The starting design is a nanobody of 115 residues, modelled against a nuclear transport factor 2 family protein from Streptomyces inhibens. Structures and effects on binding are all computed, and none is measured. Numbering runs sequentially along each chain and follows no antibody scheme.

Target sequence: MPTEEIPAAQADLLHRMYEIFNTQDVDDLTRAEFHPDVDWPNVLEGKRIHGVDGVLAYWKRQFAVAHPLVRIEGMAAEQDGRIAVHVRQGLRDANGDHWSDGTIDHVYTFRDGKVAHMEVREGTGPA

Starting nanobody: QVQLQESGGGLVQPGGSLRLSCAASGSLSSISYSGWYRQPPGKQREWVATISIFDKTLYADSVKGRFAISRDNAKNTVYLQMNDLKPEDTAVYYCNAIRNGLPSWGQGTQVTVSS

In silico complex, binder last:
């Protein structure tokens, strides 16, 4: 039986992070949310990114070609202590928001109360 | 899963041009981003260009003004027009397509720029 207990502080941090991402105003993202050594996927450029400044620079490049959106549809604690966020990805244009047919998992590792690692995984939530 | 097939690579003299094609097995309208990457001899794969479903483009500094990415939804194909080619552009060129946050990759096509 999977555990449903996700620490409130981690859940709140993840909600804030996606809220900031969805505004595309990531210049206000503080170092309080990310571990200095954060390891983040650059799916657009096919590599891993290390460090908060790198993640912010990647997001700004992504925003140059699209307005990506992420909607949280659920969270689950993994047995190894990671947090799986079931997300639906979308894009915004002049005609509105366009959401994908299915979900994907963003799987987070926390260190010292901050996001230290994220990986993208095929979704395990409802389609 | 999207299957991708690159073509159009070859041997070209410096200053020459090539057009790479990346044919997709599914509709490009379901793909959020498409991109071109290259792996020079003895180096890691590096990003070259991206095009979004909205036809907005982004380029690596090393290719700006020389390369142009485009797509044709009717043909399910993404293109890379490479002009003013230089020896440092020699690489295996890969395309990718990003669907629902996950990439699919082609097998690559060799571009060689040599006198």
């Amino acid at each position: 039986m999977p555990t449903e207990e996700i620490p409130a502080a981690q859940a709140d941090l993840l909600h804030r992070m996606y809220e900031i991402f969805n505004t595309q105003d990531v210049d206000d993202l503080t170092r309080a949310e990310f571990h200095p050594d954060v390891d983040w996927p650059n799916v657009l450029e096919g590599k891993r990114i290390h460090g908060v400044d790198g993640v912010l620079a990647y997001w700004k490049r992504q925003f140059a070609v699209a307005h990506p959106l992420v909607r949280i549809e659920g969270m689950a604690a993994e047995q190894d202590g990671r947090i799986a966020v079931h997300v639906r990805q979308g894009l915004r244009d002049a005609n509105g928001d366009h959401w994908s047919d299915g979900t994907i998992d963003h799987v987070y590792t926390f260190r010292d109360g901050k996001v230290a690692h994220m990986e993208v995984r095929e979704g395990t939530g409802p389609a | 899963q999207v299957q991708l097939q690159e073509s159009g690579g070859g041997l070209v003299q410096p200053g020459g041009s090539l057009r790479l094609s990346c044919a997709a097995s599914g509709s490009l309208s379901s793909i959020s981003y498409s991109g071109w990457y290259r792996q020079p001899p003895g180096k890691q794969r590096e990003w070259v260009a991206t095009i979004s479903i909205f036809d907005k483009t982004l380029y690596a500094d090393s290719v700006k003004g020389r390369f142009a990415i485009s797509r044709d939804n009717a043909k399910n194909t993404v293109y890379l027009q490479m002009n003013d080619l230089k020896p440092e552009d020699t690489a295996v060129y890969y395309c990718n397509a990003i669907r629902n946050g996950l990439p699919s990759w082609g097998q690559g096509t060799q571009v060689t720029v040599s006198s």

The nanobody's CDR2 lies along the target's helix: Ser52 hydrogen-bonds to the backbone of target Val65, Lys56 rests on the same valine and Leu58 meets target Arg61. Binder Phe54 reaches target Leu91 and Asp93, while Tyr33 of CDR1 spans target Leu44, Val65 and Ala66. Framework residues Tyr37, Trp47 and Trp105, together with Ile98 and Pro103 of CDR3, cover the target stretch from Val43 to Gly46. Binder Asn100 and Leu102 extend the interface toward target Ser100 and Glu122. All swaps are in the binder, each made on the current lead, which is initially this design.

T50V, in CDR2, is predicted to be tolerated. Threonine and valine both only graze target Leu44, so trading a hydroxyl for a methyl appears to matter little. With no clear gain, Thr50 stays.

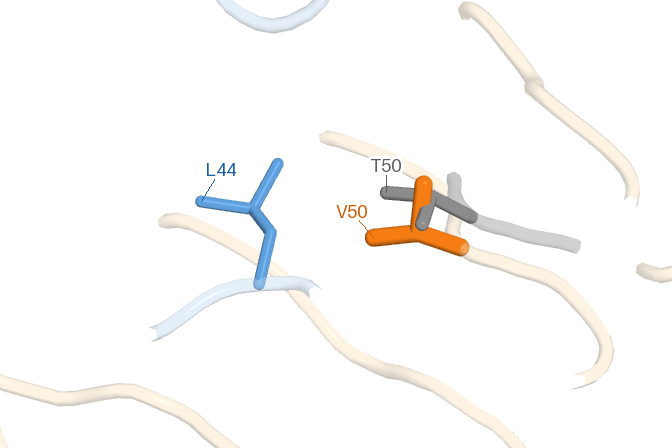
T50V beside target Leu44, with the old side chain in gray, the new one in orange and the target in blue. Throughout, dashed lines are the polar contacts of just the one model drawn; the discussion ignores those that don't recur across predictions.

S52W is predicted to be severely damaging. Ser52 sits against target Val65 and bonds to its backbone, whereas the tryptophan design has no reliable pose. A large indole probably cannot fit so close to the target's main chain, and the swap is dropped.

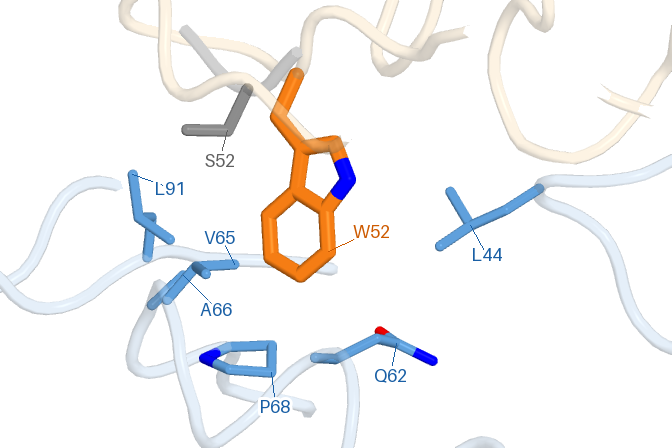
S52W among target Leu44, Gln62, Val65, Ala66, Pro68 and Leu91.

L102M, in CDR3, leaves predicted binding about the same. Leucine touches target Ile104, Val120 and Glu122, and methionine keeps only Val120. The lost contacts seem to contribute little, and the current lead is unchanged.

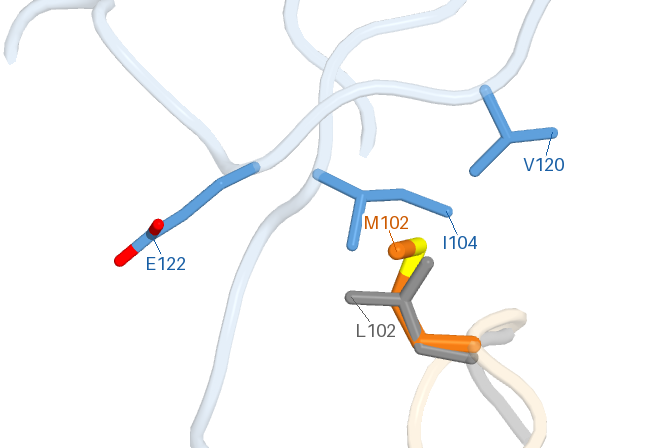
L102M with target Ile104, Val120 and Glu122.

The design combining S32D, I98Y and N100D is predicted to bind more tightly and becomes the current lead. In CDR1, Asp32 settles against target Leu91, which serine only brushed. Tyr98 keeps isoleucine's packing on target Val43 and Leu44, and its longer, polar-tipped side chain adds a hydrogen bond to target Gln89. Asp100 rests on target Ser100 but gives up asparagine's hydrogen bonds to that residue and to the backbone of target Thr103. Binder Leu102 also leaves target Ile104 and Val120. This comparison cannot assign the gain to any one swap.

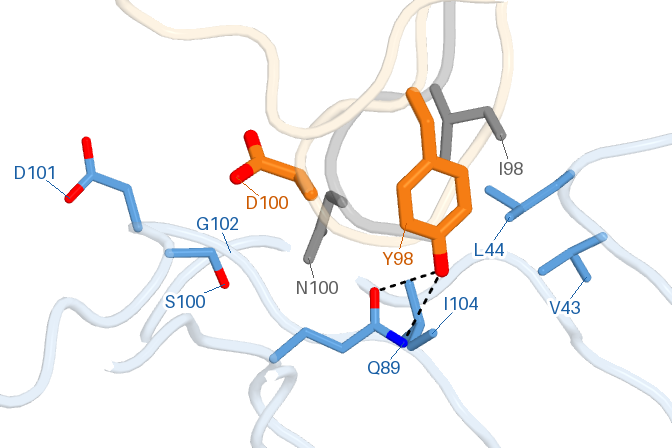
I98Y and N100D with target Val43, Leu44, Gln89 and Ser100.

Y98V is predicted to be tolerated, without displacing the current lead. Valine holds on to target Leu44 but loses Val43 and the bond to Gln89. Meanwhile, binder Tyr33 gains packing and a hydrogen bond with target Gln62, and binder Leu102 regains target Ile104. These adjustments may offset the loss.

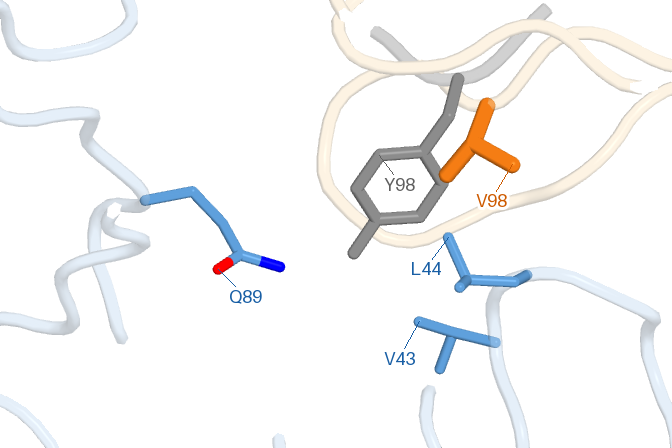
Y98V with target Val43, Leu44 and Gln89.

With S52T, the nanobody is predicted to bind more weakly, so serine is kept. Threonine has a hydroxyl too, yet it misses the backbone bond and only skims target Val65 and Ala66. Binder Tyr33, Phe54 and Leu58 lose their respective contacts with target Val65, Ala66 and Ala64. New hydrogen bonds to target Gln62 and the Leu44 backbone do not compensate. Even an extra methyl seems enough to ease CDR2 away from the target.

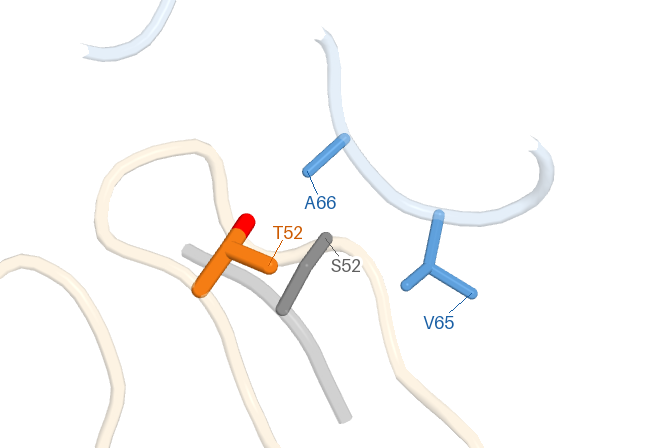
S52T next to target Val65 and Ala66.

L58F is predicted to be damaging and is set aside. Leucine lies on Arg61 and Ala64 of the target helix, while phenylalanine meets target Leu44, Gln62 and Val65 in a different binding pose. The rigid ring may be too bulky for the original arrangement.

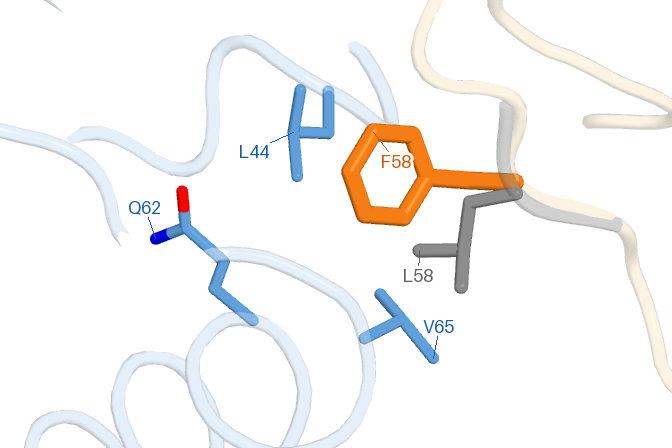
L58F with target Leu44, Gln62 and Val65, the old binder superimposed on the new pose.

For Y33R, the predicted damage is large, and tyrosine stays. Its ring covers target Val65 and Ala66 in the current lead, but with arginine the complex cannot be placed with confidence. A flexible, charged side chain is probably a poor match for this nonpolar patch.

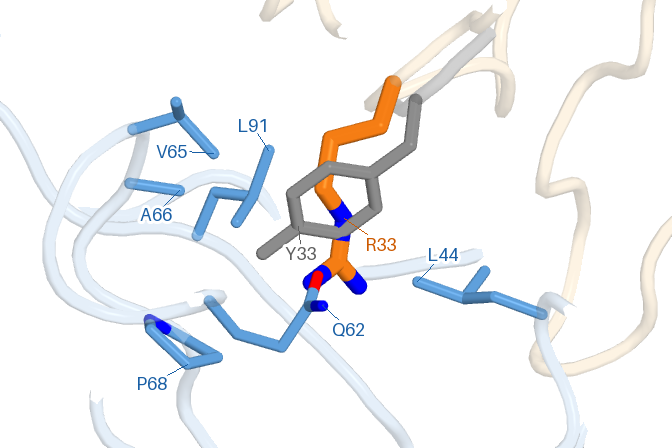
Y33R among target Leu44, Gln62, Val65 and Ala66.

L58I is predicted to be advantageous and is carried forward. Isoleucine preserves the contacts with target Arg61 and Ala64 and adds Val65. Branching closer to the backbone apparently fits the helix better, without the bulk of phenylalanine.

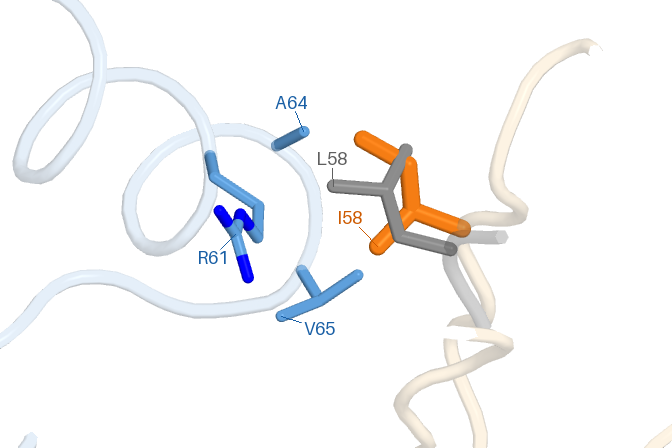
L58I against target Arg61, Ala64 and Val65.

The S52N design is predicted to bind far more weakly and is discarded. No dependable pose replaces the one in which serine bonds to the backbone of target Val65. Asparagine can also donate hydrogen bonds, so its result, alongside those of threonine and tryptophan, suggests that size is the constraint.

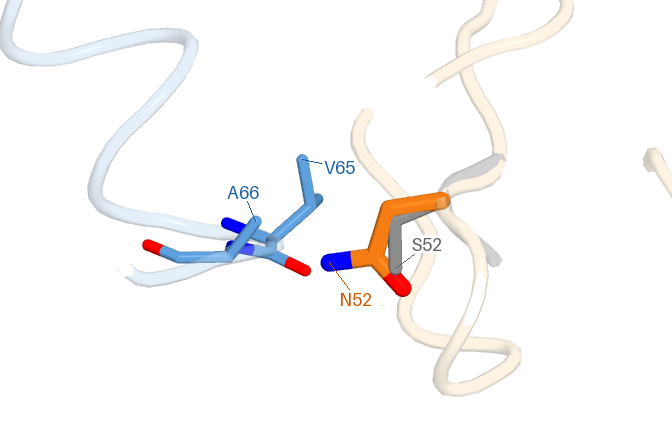
S52N near target Val65 and Ala66, with the variant superimposed on the earlier design's pose.

Y98I, which restores the starting residue, is predicted to be damaging. Isoleucine still contacts target Val43 and Leu44 but cannot hydrogen-bond to Gln89. Binder Tyr33 and Tyr37 gain contacts with target Leu44, and binder Trp47 with target Glu45, without making up the difference. Tyrosine is retained and probably contributed to the earlier combined gain. Its hydrogen bond is not a full explanation, however, since valine was tolerated without it in the previous lead.

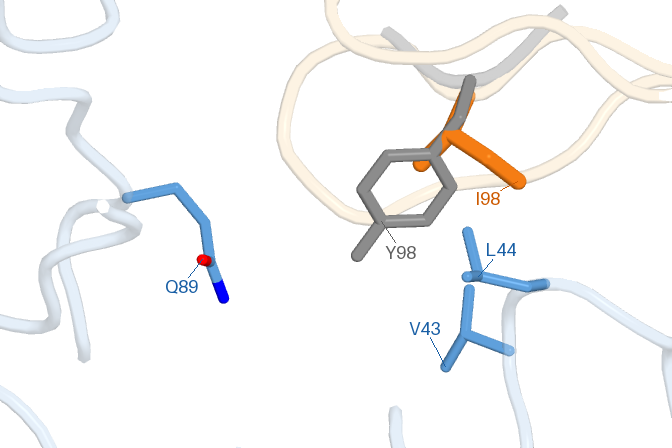
Y98I with target Val43, Leu44 and Gln89.

Together, D55G, Y98I and D100N are predicted to weaken binding, and none is kept. Position 55 in CDR2 has no lasting target contact as either residue. Ile98 again lacks the bond to target Gln89, while Asn100 bonds to target Ser100 and the backbone of target Gly102, where aspartate made only light contact. Binder Asn96 loses its bond to the target Leu44 backbone amid reshuffled framework contacts. Y98I is unfavorable alone, so the effects of the other swaps remain unresolved.

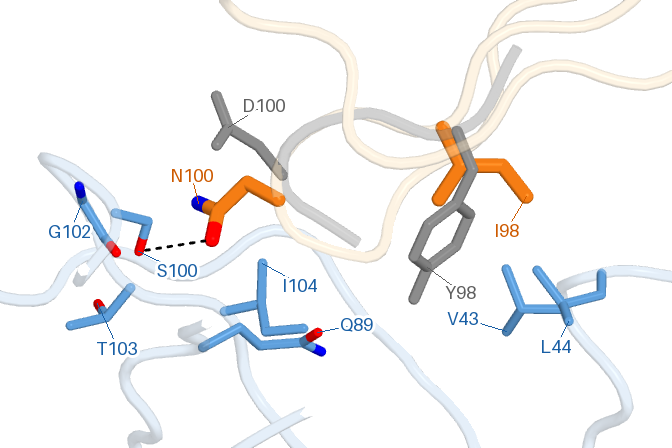
Y98I and D100N with target Val43, Leu44, Gln89, Ser100 and Gly102.

F54V brings a large predicted loss of binding and is rejected. Phenylalanine bridges target Ala66, Leu91 and Asp93, whereas valine scarcely reaches target Val65 and Asp93. Both are hydrophobic, so the ring's reach and broad surface are probably what matter.

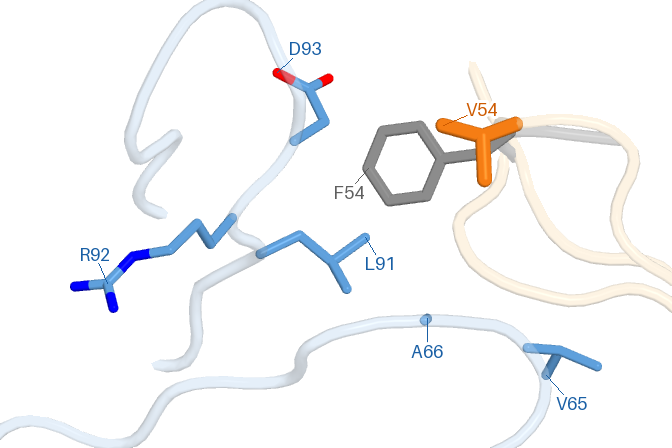
F54V with target Val65, Ala66, Leu91 and Asp93.

A design with K56L, I58R and Y98N is predicted to bind much more weakly, leaving the current lead in place. The original residues cover target Val65, Arg61, Ala64, Val43 and Leu44, and the variant yields no trustworthy pose. Placing arginine near target Arg61 could cause repulsion, and asparagine offers little nonpolar surface, but the individual effects cannot be separated.

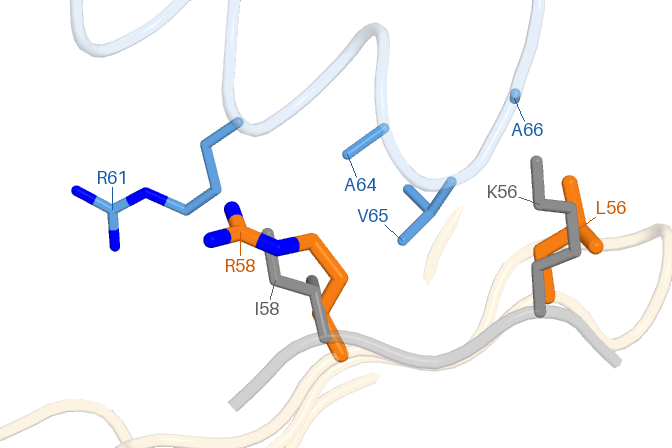
K56L and I58R with target Arg61, Ala64, Val65 and Ala66.

P103D, in CDR3, is predicted to be strongly damaging, so proline remains. It touches target Val43 and Leu44 only lightly, and aspartate makes no stable contact, although binder Tyr37 gains a hold on target Leu44. These contacts do not explain so large an effect. Proline may shape the loop, or a negative charge may be unwelcome near target Glu45.

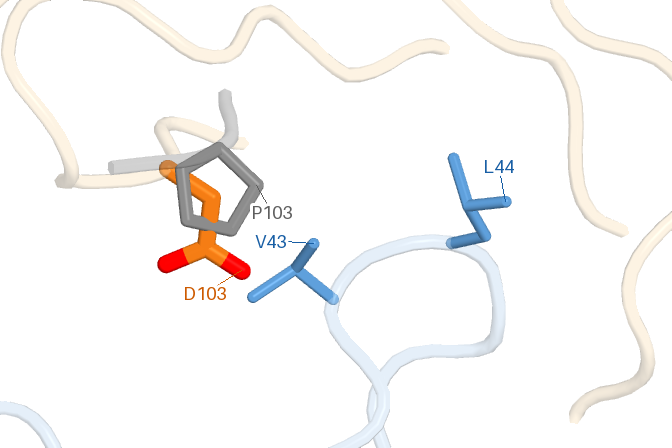
P103D beside target Val43 and Leu44.

With G101W, predicted binding is far weaker, and the swap is not adopted. Glycine's backbone hydrogen bond to target Gln89 gives way to indole packing on target Val43, Gln89, His106 and Val120. Binder Tyr33 also picks up target Leu44. The added contact may come at the price of crowding or of burying polar target groups.

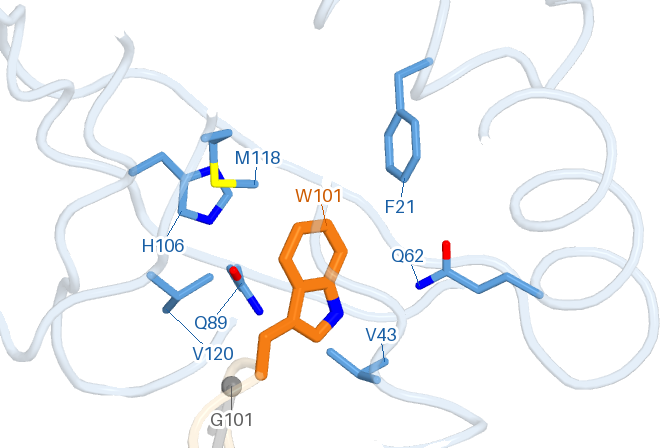
G101W among target Val43, Gln89, His106 and Val120.

G101S is predicted to be advantageous and enters the current lead. The backbone bond to target Gln89 is replaced by a serine hydrogen bond to target Glu122. Binder Tyr33 gains target Leu44, and binder Pro103 gains target Glu45. Serine likely succeeds by offering the carboxylate a donor while adding very little bulk.

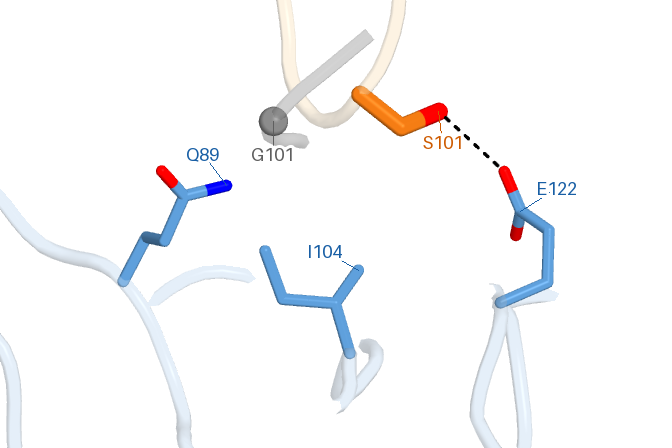
G101S with target Gln89, Ile104 and Glu122.

L102Q is predicted to be tolerated but offers no clear gain, so leucine stays. Neither residue contacts the target consistently, which probably explains why polarity matters little here. Nearby, binder Ser101 gains a hydrogen bond to target Gln89, while binder Pro103 loses target Glu45.

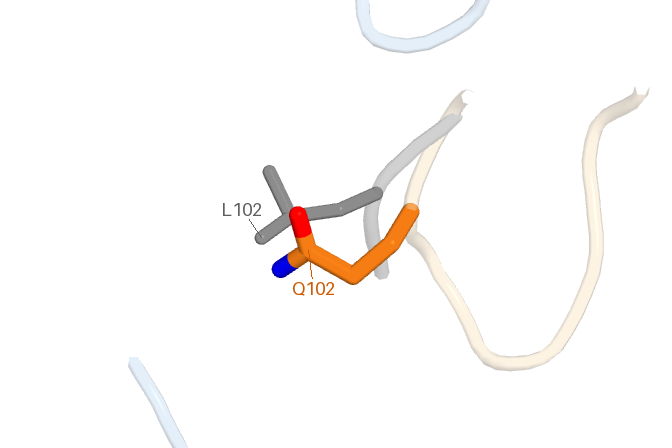
L102Q, with no target residue close enough to be drawn.

The best design overall carries S32D, L58I, I98Y, N100D and G101S. It is predicted to bind much more tightly than the starting nanobody, and its interface is modelled with confidence.

Final nanobody: QVQLQESGGGLVQPGGSLRLSCAASGSLSSIDYSGWYRQPPGKQREWVATISIFDKTIYADSVKGRFAISRDNAKNTVYLQMNDLKPEDTAVYYCNAYRDSLPSWGQGTQVTVSS

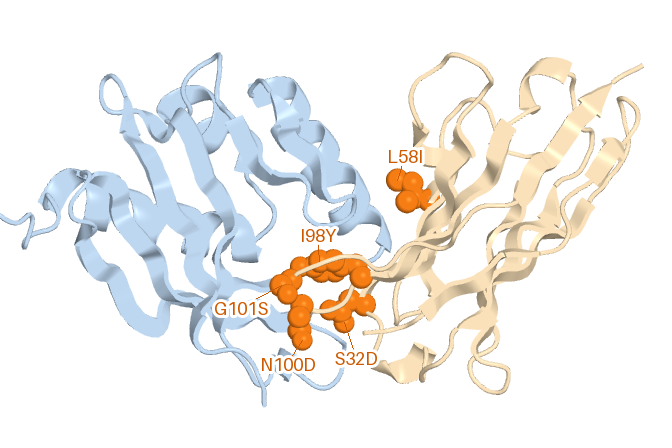
The whole final complex, with the target in pale blue, the binder in pale orange and side chains that differ from the start as orange spheres.

The predictions favor a binder that fits closely around target Val65 and Ala66 while covering Val43 to Glu45. At binder position 52 they favor serine, small enough to bond to the target Val65 backbone. They favor aromatic rings on either side: Tyr33 over target Leu44, Gln62, Val65 and Ala66, and Phe54 reaching toward target Leu91. Position 58 does best with the compact, branched isoleucine against the helix.

In CDR3, the predictions favor tyrosine over isoleucine at 98, on target Val43 and Leu44, although valine is tolerated and the tyrosine's bond to target Gln89 is not seen in the final model. They also favor a small hydrogen-bond donor at 101, facing target Glu122, and proline at 103. Asp32 and Asp100 are retained without separate evidence of benefit, and positions 50 and 102 accept the substitutions tried. The changes to avoid, on these predictions, are enlarging residue 52, shrinking Phe54, placing a bulky ring at 58 or 101, and introducing arginine at 33 or aspartate at 103.